# Nanobody mutations against a lipocalin-like protein from Leeuwenhoekiella

The target was a lipocalin-like domain-containing protein from Leeuwenhoekiella, possibly a single domain of it: MYRFSFKSVNLLLGVLVLLTSCLEVKEDDRYPYTQDELMGAWETEIPLHQDEWTGITGVDLQANNQATIHLVDMSGAHEYTGSWEASGTQDLKVMEFSYDLKIEYTDPEMTRIHLGNVYVKDDQLVFSSSKLTLHKQE

The starting nanobody, numbered sequentially along its chain: QVQLVESGGGLVQAGGSLRLSCAASRSGSRIIRMGWYRQAPGKQRELVADIRRDGNTNYADSVKGRFTIARDNAKNTAYLQMNSLKPEDTAVYYCNAVDTYFDMELLWGQGTQVTVSS

Here is the predicted structure of the unmutated complex.
């Protein structure tokens, strides 16, 4: 089959596929979770980057958009207060970046904003890109 | 955690030059974009310039032709060369980085004062 393998057809199909793939990549995994669906305490004993034993170990997503962030680094375990927001059905962004879940806090040195696309399954909050997996605490 | 180390600000006369630096503290981070925003007293923060890992740049119209941003990917360090400075460039300059080591982490430095006297 060679009829449409010449360059004009392949170029058109290639361009369309690339544009479609770029436009759809970040949208495929989004589900519009509500505040109530995400609210709660979510923890893990294993930090995201096990080879360094550093990273987020928990988030307490509370009423009135208040959050407590638990993390570990080389100096030990830390707890910071901050804020969180679920985008739900709204098209919310920080700069140009969309998110399902935003968590913001300031440590003594920096403001940090974590933007995640997430899903909830079997009492696990999973960040789709990093695979950070937090378990619901009861 | 990634931290941003900023340097290079200060006081300079109009027409002068300054060079800002911003270094990310961890070699394992995937910093896909670095840049500067600035904020003058009583004004909103505005983009000055940014640079992507592939070298593509973006500049605010007010600084095009005067400011140049560059990046050393091996050091995770960005540099902002500011030439032909004007009093209107007076602001706190905040380094910003986008890190994908997590899903998406936006990092803001503490800021560096730049003051341009006439």
């Amino acid at each position: 089959m060679y009829r449409f393998s010449f360059k004009s057809v392949n170029l058109l199909l290639g361009v369309l596929v690339l544009l479609t793939s770029c436009l759809e990549v970040k949208e495929d995994d989004r589900y519009p979770y509500t505040q109530d669906e995400l609210m709660g305490a979510w923890e893990t004993e294993i930090p995201l980057h096990q080879d360094e034993w550093t990273g987020i170990t928990g988030v307490d997503l509370q009423a009135n958009n208040q959050a407590t962030i638990h993390l570990v680094d080389m100096s030990g375990a830390h707890e910071y207060t901050g804020s969180w927001e679920a985008s739900g059905t709204q098209d919310l962004k920080v700069m140009e970046f969309s998110y399902d879940l935003k968590i913001e806090y300031t440590d003594p040195e920096m403001t940090r904003i974590h933007l995640g696309n997430v899903y909830v399954k079997d009492d696990q909050l999973v960040f789709s890109s990093s695979k950070l997996t937090l378990h619901k605490q009861e | 955690q990634v931290q941003l180390v900023e340097s290079g600000g200060g006081l300079v006369q109009a027409g002068g030059s300054l060079r800002l630096s911003c270094a990310a503290s961890r070699s394992g981070s995937r910093i896909i974009r670095m840049g500067w925003y600035r904020q003058a007293p009583g004004k909103q923060r505005e983009l000055v310039a940014d640079i992507r890992r592939d070298g593509n740049t973006n500049y605010a119209d007010s600084v095009k032709g005067r400011f140049t941003i560059a990046r050393d990917n091996a050091k995770n360090t960005a540099y902002l060369q500011m030439n032909s400075l004007k009093p209107e460039d007076t602001a706190v300059y905040y380094c910003n980085a986008v890190d994908t080591y997590f899903d998406m982490e936006l990092l803001w430095g503490q800021g560096t004062q730049v003051t341009v006297s006439s």

All structures and effects described here came from computational predictions, not from measurements.

## CDR3 and its target contacts

The first candidate carried D103Y, which may render the binder far less potent than the parent sequence (the best design so far, here the starting one). In CDR3, D103 had rested against target F127 and hydrogen-bonded to the side chain and backbone of target S130. With tyrosine, no reliable complex emerged, perhaps because a bulky ring could not replace a short carboxylate beside that loop. The mutation was dropped.

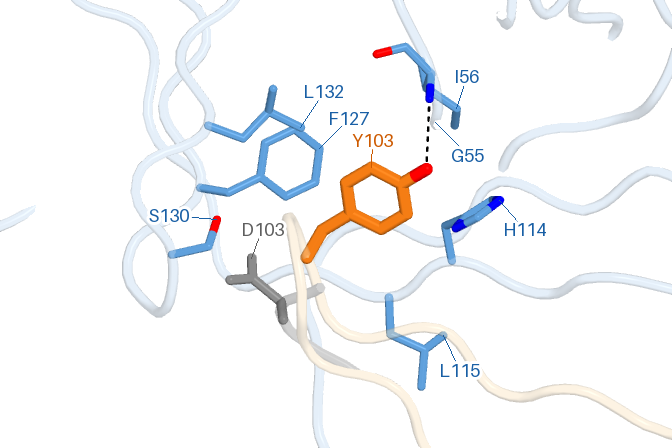
D103Y near target H114, F127 and S130, with the old side chain gray, the new one orange and target residues blue. In every panel, a dashed line is a polar contact in that particular model; the description keeps to bonds found in a majority of the models.

R26Y and L106G, placed together in the parent sequence, seemed highly unfavorable to predicted binding. The binding mode became uncertain, and both were discarded. R26 in CDR1 had made no consistent contact, whereas L106 in CDR3 had nestled among target V94, F97, I113 and L115 while its backbone paired with I113. Glycine removes that hydrophobic side chain and loosens the backbone, making it the likelier cause, although it was not tested alone.

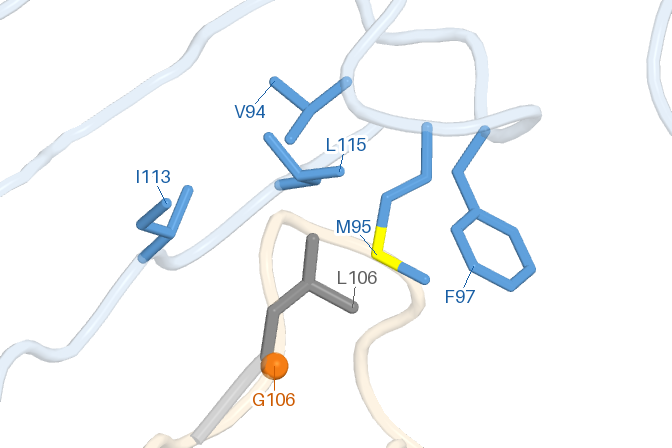
L106G overlaid on the parent's pose, with target V94, F97, I113 and L115.

In the F102D variant, predicted recognition of the target was much poorer than in the parent sequence. The CDR3 phenylalanine had lain against target L48, H49, G55 and H114. Aspartate exchanged that broad nonpolar surface for a small charged group, and no convincing placement was found. In this sequence background the ring's packing may have been hard to spare, and F102 stayed.

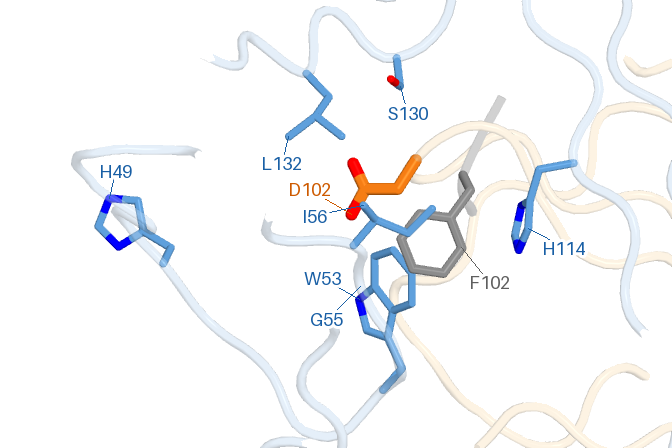
F102D near target H49, G55 and H114.

Versus the parent sequence, the candidate with Y101A and L107R was predicted to bind far worse, and it was set aside. Within CDR3, Y101 had contacted target H49, and L107 had leaned on target M110 and R112. Alanine removed a ring, while arginine would bring a positive charge close to R112. Either change might explain why the complex could no longer be modelled with confidence.

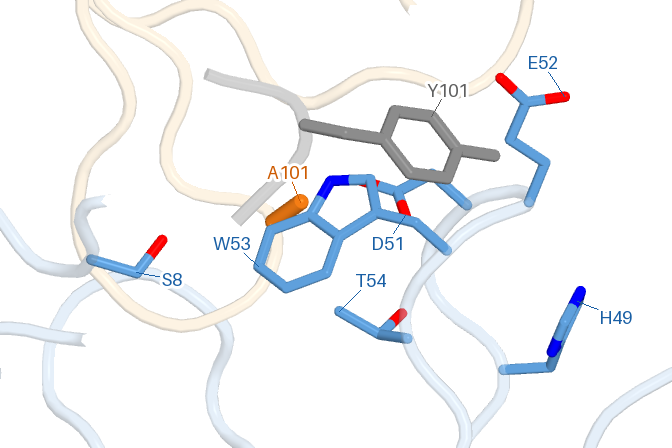
Y101A near target H49, E52 and T54.

## Along the target strand and its flanking loops

D103S with E105M may render the binder less potent than the parent sequence, so neither was kept. S103 only grazed target W53, H114 and L115, giving up the aspartate's hold on F127 and S130. Also in CDR3, M105 touched target E52 and H114 but lacked the glutamate's hydrogen bond to H114. Binder L106 gained a contact with target M95, yet the added packing apparently did not repay the lost polar interactions.

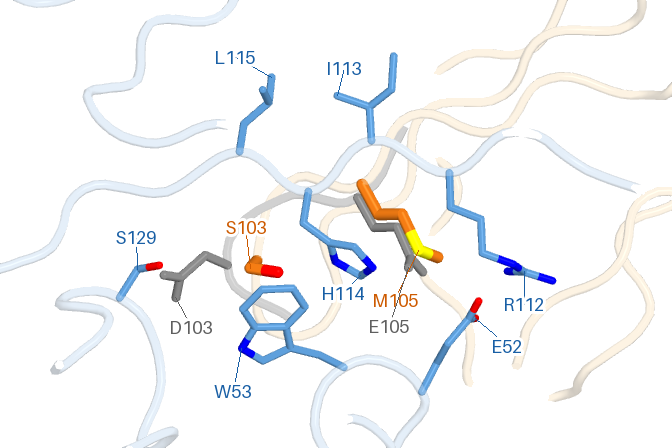
D103S and E105M with target E52, W53, H114 and L115.

It seemed that D103E and L106F together were unfavorable to modelled binding, and the parent sequence stood. The longer E103 still touched target F127 and hydrogen-bonded to the backbone of S129 and S130, but no longer to the S130 side chain. F106 kept the backbone pairing with target I113 while trading its packing there for contact with M95, and binder V98 lost target F97. Each mutation preserved the general chemistry while adding size, so fit may have been the problem.

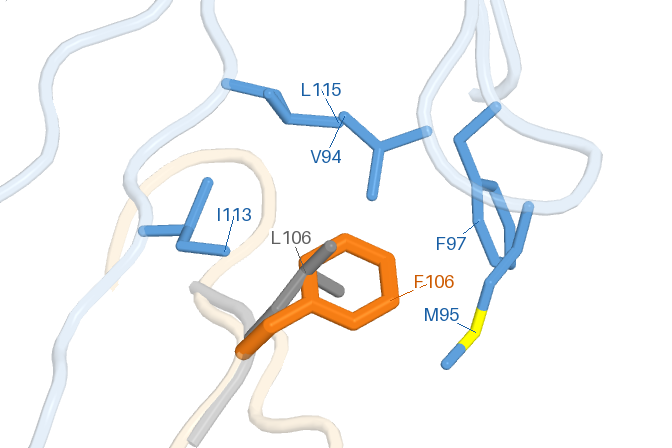
L106F among target V94, M95, F97, I113 and L115.

In the N96I variant, recognition was predicted to be poorer than in the parent sequence, and N96 was retained. This residue at the base of CDR3 had only brushed target M95, and isoleucine made no lasting contact. Elsewhere, binder R33 lost its salt bridge to target E96, and binder Y37 and V98 came away from target M95 and F97. New contacts with target L92, N117 and L132 evidently did not compensate. The asparagine may have mattered indirectly, by positioning its neighbours.

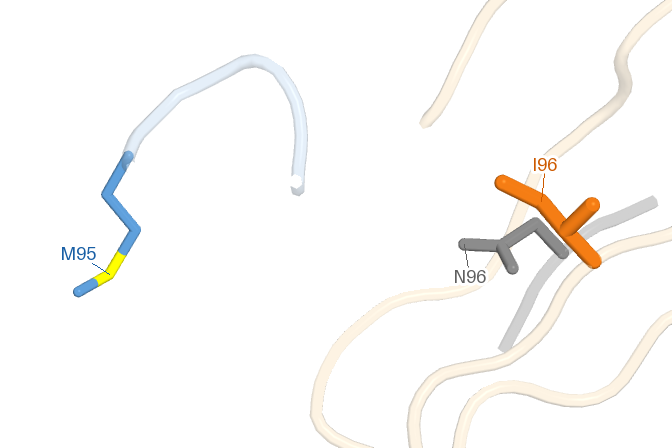
N96I beside target M95.

Versus the parent sequence, D103S combined with M104W was expected to bind far worse. It gave no dependable structure and was rejected. M104 in CDR3 had lain against target F97 and L115, with a backbone hydrogen bond to L115. Tryptophan may have been too large for that closely paired stretch, but the simultaneous loss of D103 prevented a clean attribution.

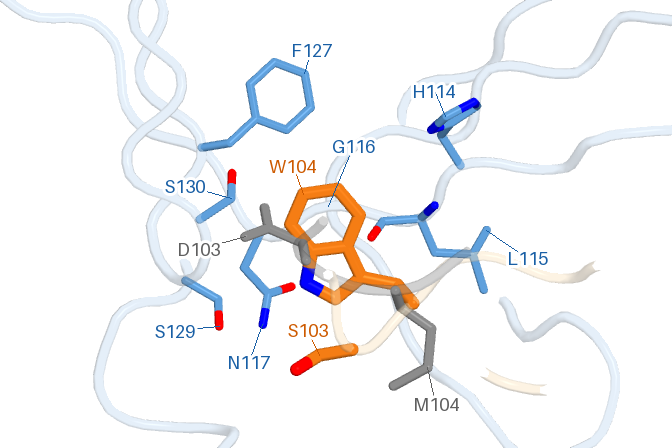
M104W and D103S overlaid on the parent's pose, with target H114, L115, F127 and S130.

F102Y together with L106H may render the binder much less potent than the parent sequence. The candidate had no well-defined position on the target and went no further. Tyrosine added a hydroxyl to the ring that had contacted target L48 and H49, while histidine put a polar ring where leucine had met target V94 and F97. Burying polar atoms without partners is costly, which plausibly counted against H106, although the mutations were not separated.

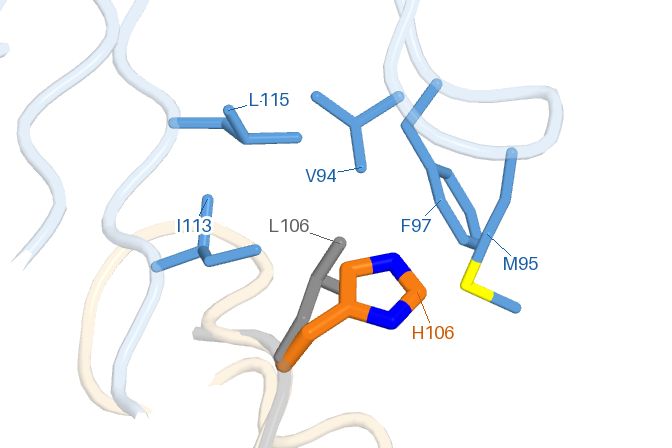
L106H overlaid on the parent's pose, with target V94, F97, I113 and L115.

## Around target residues 94 to 97

R33K and Y101L, when placed in the parent sequence, appeared strongly unfavorable to computed binding and were not carried forward. In CDR1, K33 preserved the salt bridge to target E96 but lost the arginine's packing on F97. L101 left target H49 and only skimmed S130, and binder Q1 lost contact with target L71. Keeping the charge at 33 and a hydrophobic group at 101 was not enough, suggesting that one or both of the original flat side chains contributed through shape.

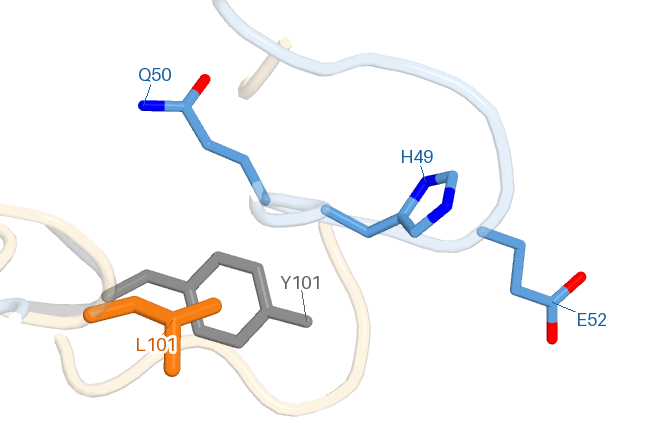
Y101L near target H49, Q50 and E52.

In the L106I variant, predicted recognition was greatly improved, and this candidate became the new parent sequence. Isoleucine kept the contacts with target V94 and F97 and the backbone hydrogen bond to I113. Its side chain now met target M95 instead of I113 and L115. Isoleucine is the same size as leucine but branches next to the backbone, which favors an extended strand and may have improved the fit. The contacts alone did not explain so large a gain.

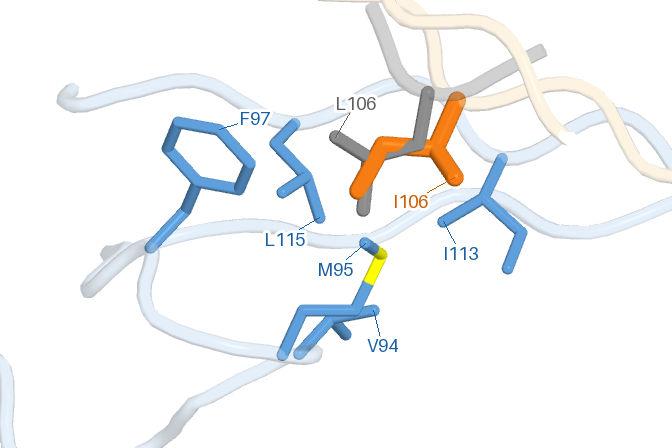
L106I among target V94, M95, F97, I113 and L115.

Versus this new parent sequence, I106V was predicted to bind worse, so isoleucine remained. Valine still touched target V94 and M95 and paired with the I113 backbone, but it no longer reached F97. Binder V98 replaced binder Y37 as a partner of target M95. Valine shares isoleucine's branching and is one carbon shorter, so the site appeared to need sufficient length as well as the right shape.

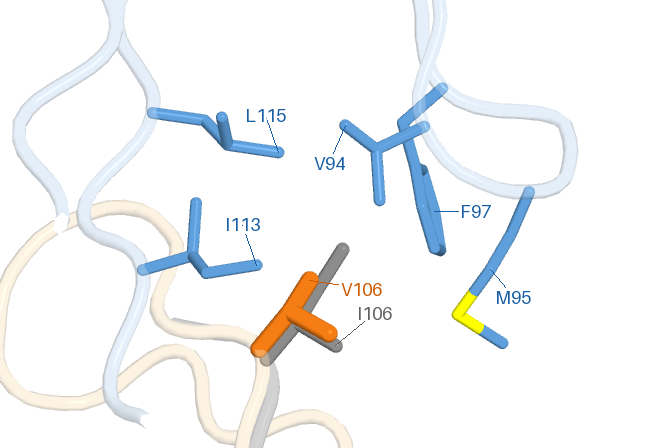
I106V among target V94, M95, F97, I113 and L115.

## Polar positions and neighbouring CDR residues

D103I may render the binder far less potent than the parent sequence, and it was discarded. In this parent, D103 had packed against target F127 and S130, whereas isoleucine touched F127 and H114. Binder E105 lost its hydrogen bond to target H114, and framework W108 lost its packing on target T111. Framework Q1 and Q110 gained hydrogen bonds, apparently to little benefit. Despite the nearby aromatic ring of F127, the site did not seem to reward a hydrophobic replacement.

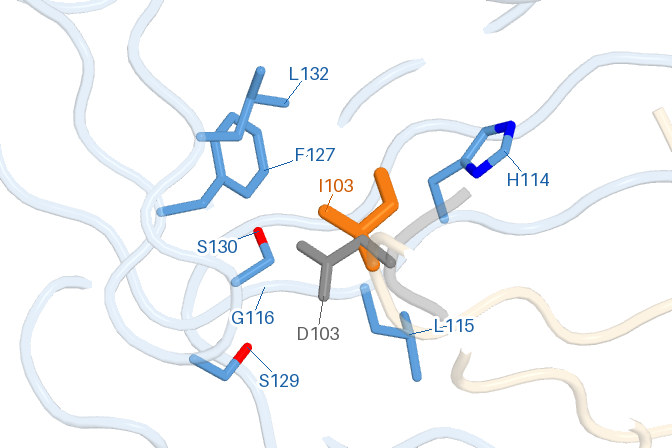
D103I near target H114, F127 and S130.

It seemed that Y101F was unfavorable to predicted binding, and the parent sequence kept its tyrosine. Y101 had been hydrogen-bonded to target E52 and held against H49 by both packing and a hydrogen bond from its backbone. F101 made only a glancing contact with E52, and binder D103 shifted from target S130 toward S129. Since the mutation removed just a hydroxyl, that group probably helped to seat this part of CDR3.

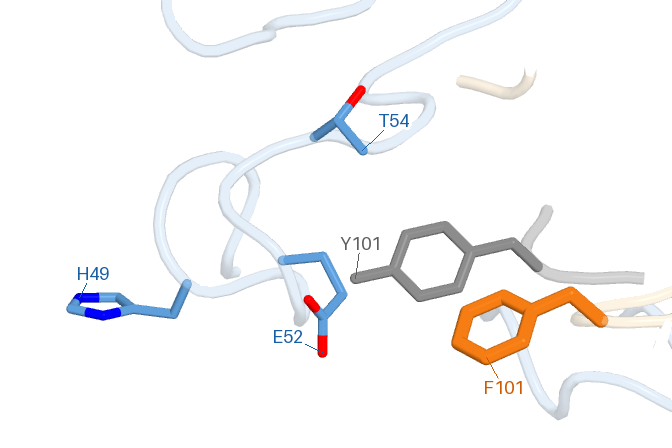
Y101F near target H49, E52 and T54.

In the N56S variant, computed recognition was about equal to that of the parent sequence, which was left unchanged. Neither side chain at this CDR2 position made sustained contact with the target. Exchanging one small polar residue for another away from the interface would be expected to matter little.

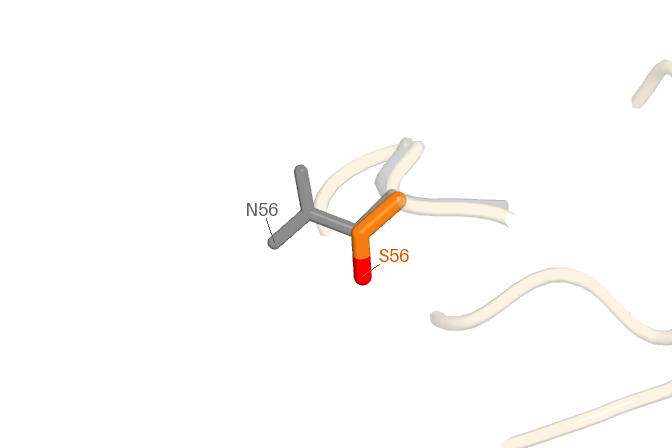
N56S, with no target residue close enough to be drawn.

Versus the parent sequence, the pair R33F and D103F was predicted to bind far worse. No trustworthy complex was obtained, and both were dropped. Phenylalanine at 33 could not reproduce the salt bridge to target E96, and at 103 it put a large ring where aspartate had fitted against target F127 and S130. The result agreed with the earlier losses at 103, but the share owed to R33F remained unknown.

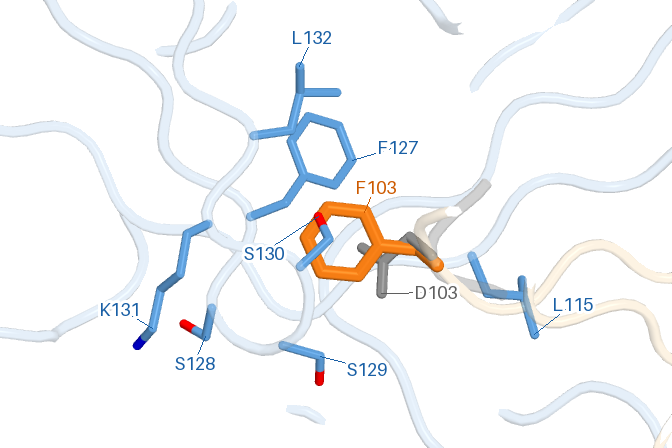
D103F overlaid on the parent's pose, with target F127, S129 and S130.

E105N may leave the binder about as potent as the parent sequence, and it was not adopted. Asparagine kept the hydrogen bond to target H114 while losing the packing against it, and binder F102 gained a contact with target L132. A negative charge therefore seemed dispensable at 105 when a polar partner for H114 remained.

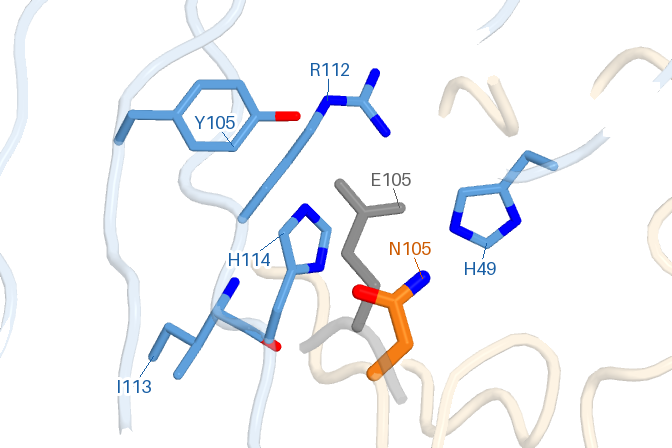
E105N near target R112, I113 and H114.

F102D and M104I, placed together in the parent sequence, appeared favorable to predicted binding, and both were carried forward. F102 had been lying against target T54, G55 and H114, whereas D102 touched L48 and H49 and hydrogen-bonded to H49. I104 retained methionine's contacts with target F97 and L115, including the backbone pairing. F102D alone had done badly in the starting sequence, so its effect evidently depended on context. Isoleucine at 104, 106 or both may have steadied the strand enough to spare the ring, but neither new mutation was isolated in this background.

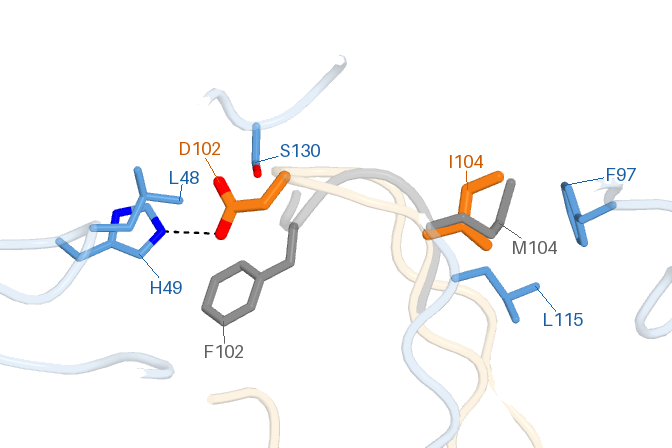
F102D and M104I with target L48, H49, F97 and L115, the previous binder overlaid on the new pose.

The best design overall combined F102D, M104I and L106I. It had a confidently modelled interface and was predicted to bind far better than the starting nanobody.

Its sequence was: QVQLVESGGGLVQAGGSLRLSCAASRSGSRIIRMGWYRQAPGKQRELVADIRRDGNTNYADSVKGRFTIARDNAKNTAYLQMNSLKPEDTAVYYCNAVDTYDDIEILWGQGTQVTVSS

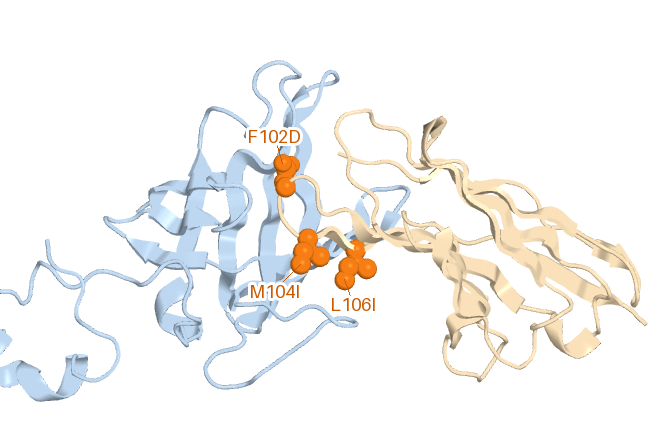
The whole final complex, with the target pale blue, the binder pale orange and the F102D, M104I and L106I side chains as orange spheres.

## What this target wants from a binder

The predictions favored a binder that ran alongside a target strand, with the backbones of residues 104, 106 and 108 hydrogen-bonded to target L115, I113 and T111. Medium-sized hydrophobic side chains at 104 and 106 covered target V94, M95, F97 and L115. Isoleucine at 106 gave the clearest gain, while valine there did worse, as did candidates containing glycine, histidine or phenylalanine. Isoleucine or methionine served at 104, where the candidate with tryptophan fared badly.

Around this core, the models favored aspartate at 103 beside target F127 and S130, since every candidate that replaced it lost ground. They also favored tyrosine at 101 against target H49, a hydrogen-bonding residue at 105 for target H114, and asparagine at 96 as indirect support. R33, paired with target E96, and L107, against target M110 and R112, were worth keeping, although each was changed only alongside another mutation. Aspartate at 102 was favored only in the presence of both isoleucines.

The changes to avoid, by these predictions, were bulky or nonpolar residues at 103, loss of the hydroxyl at 101, and side chains at 106 that were too short, too large or polar.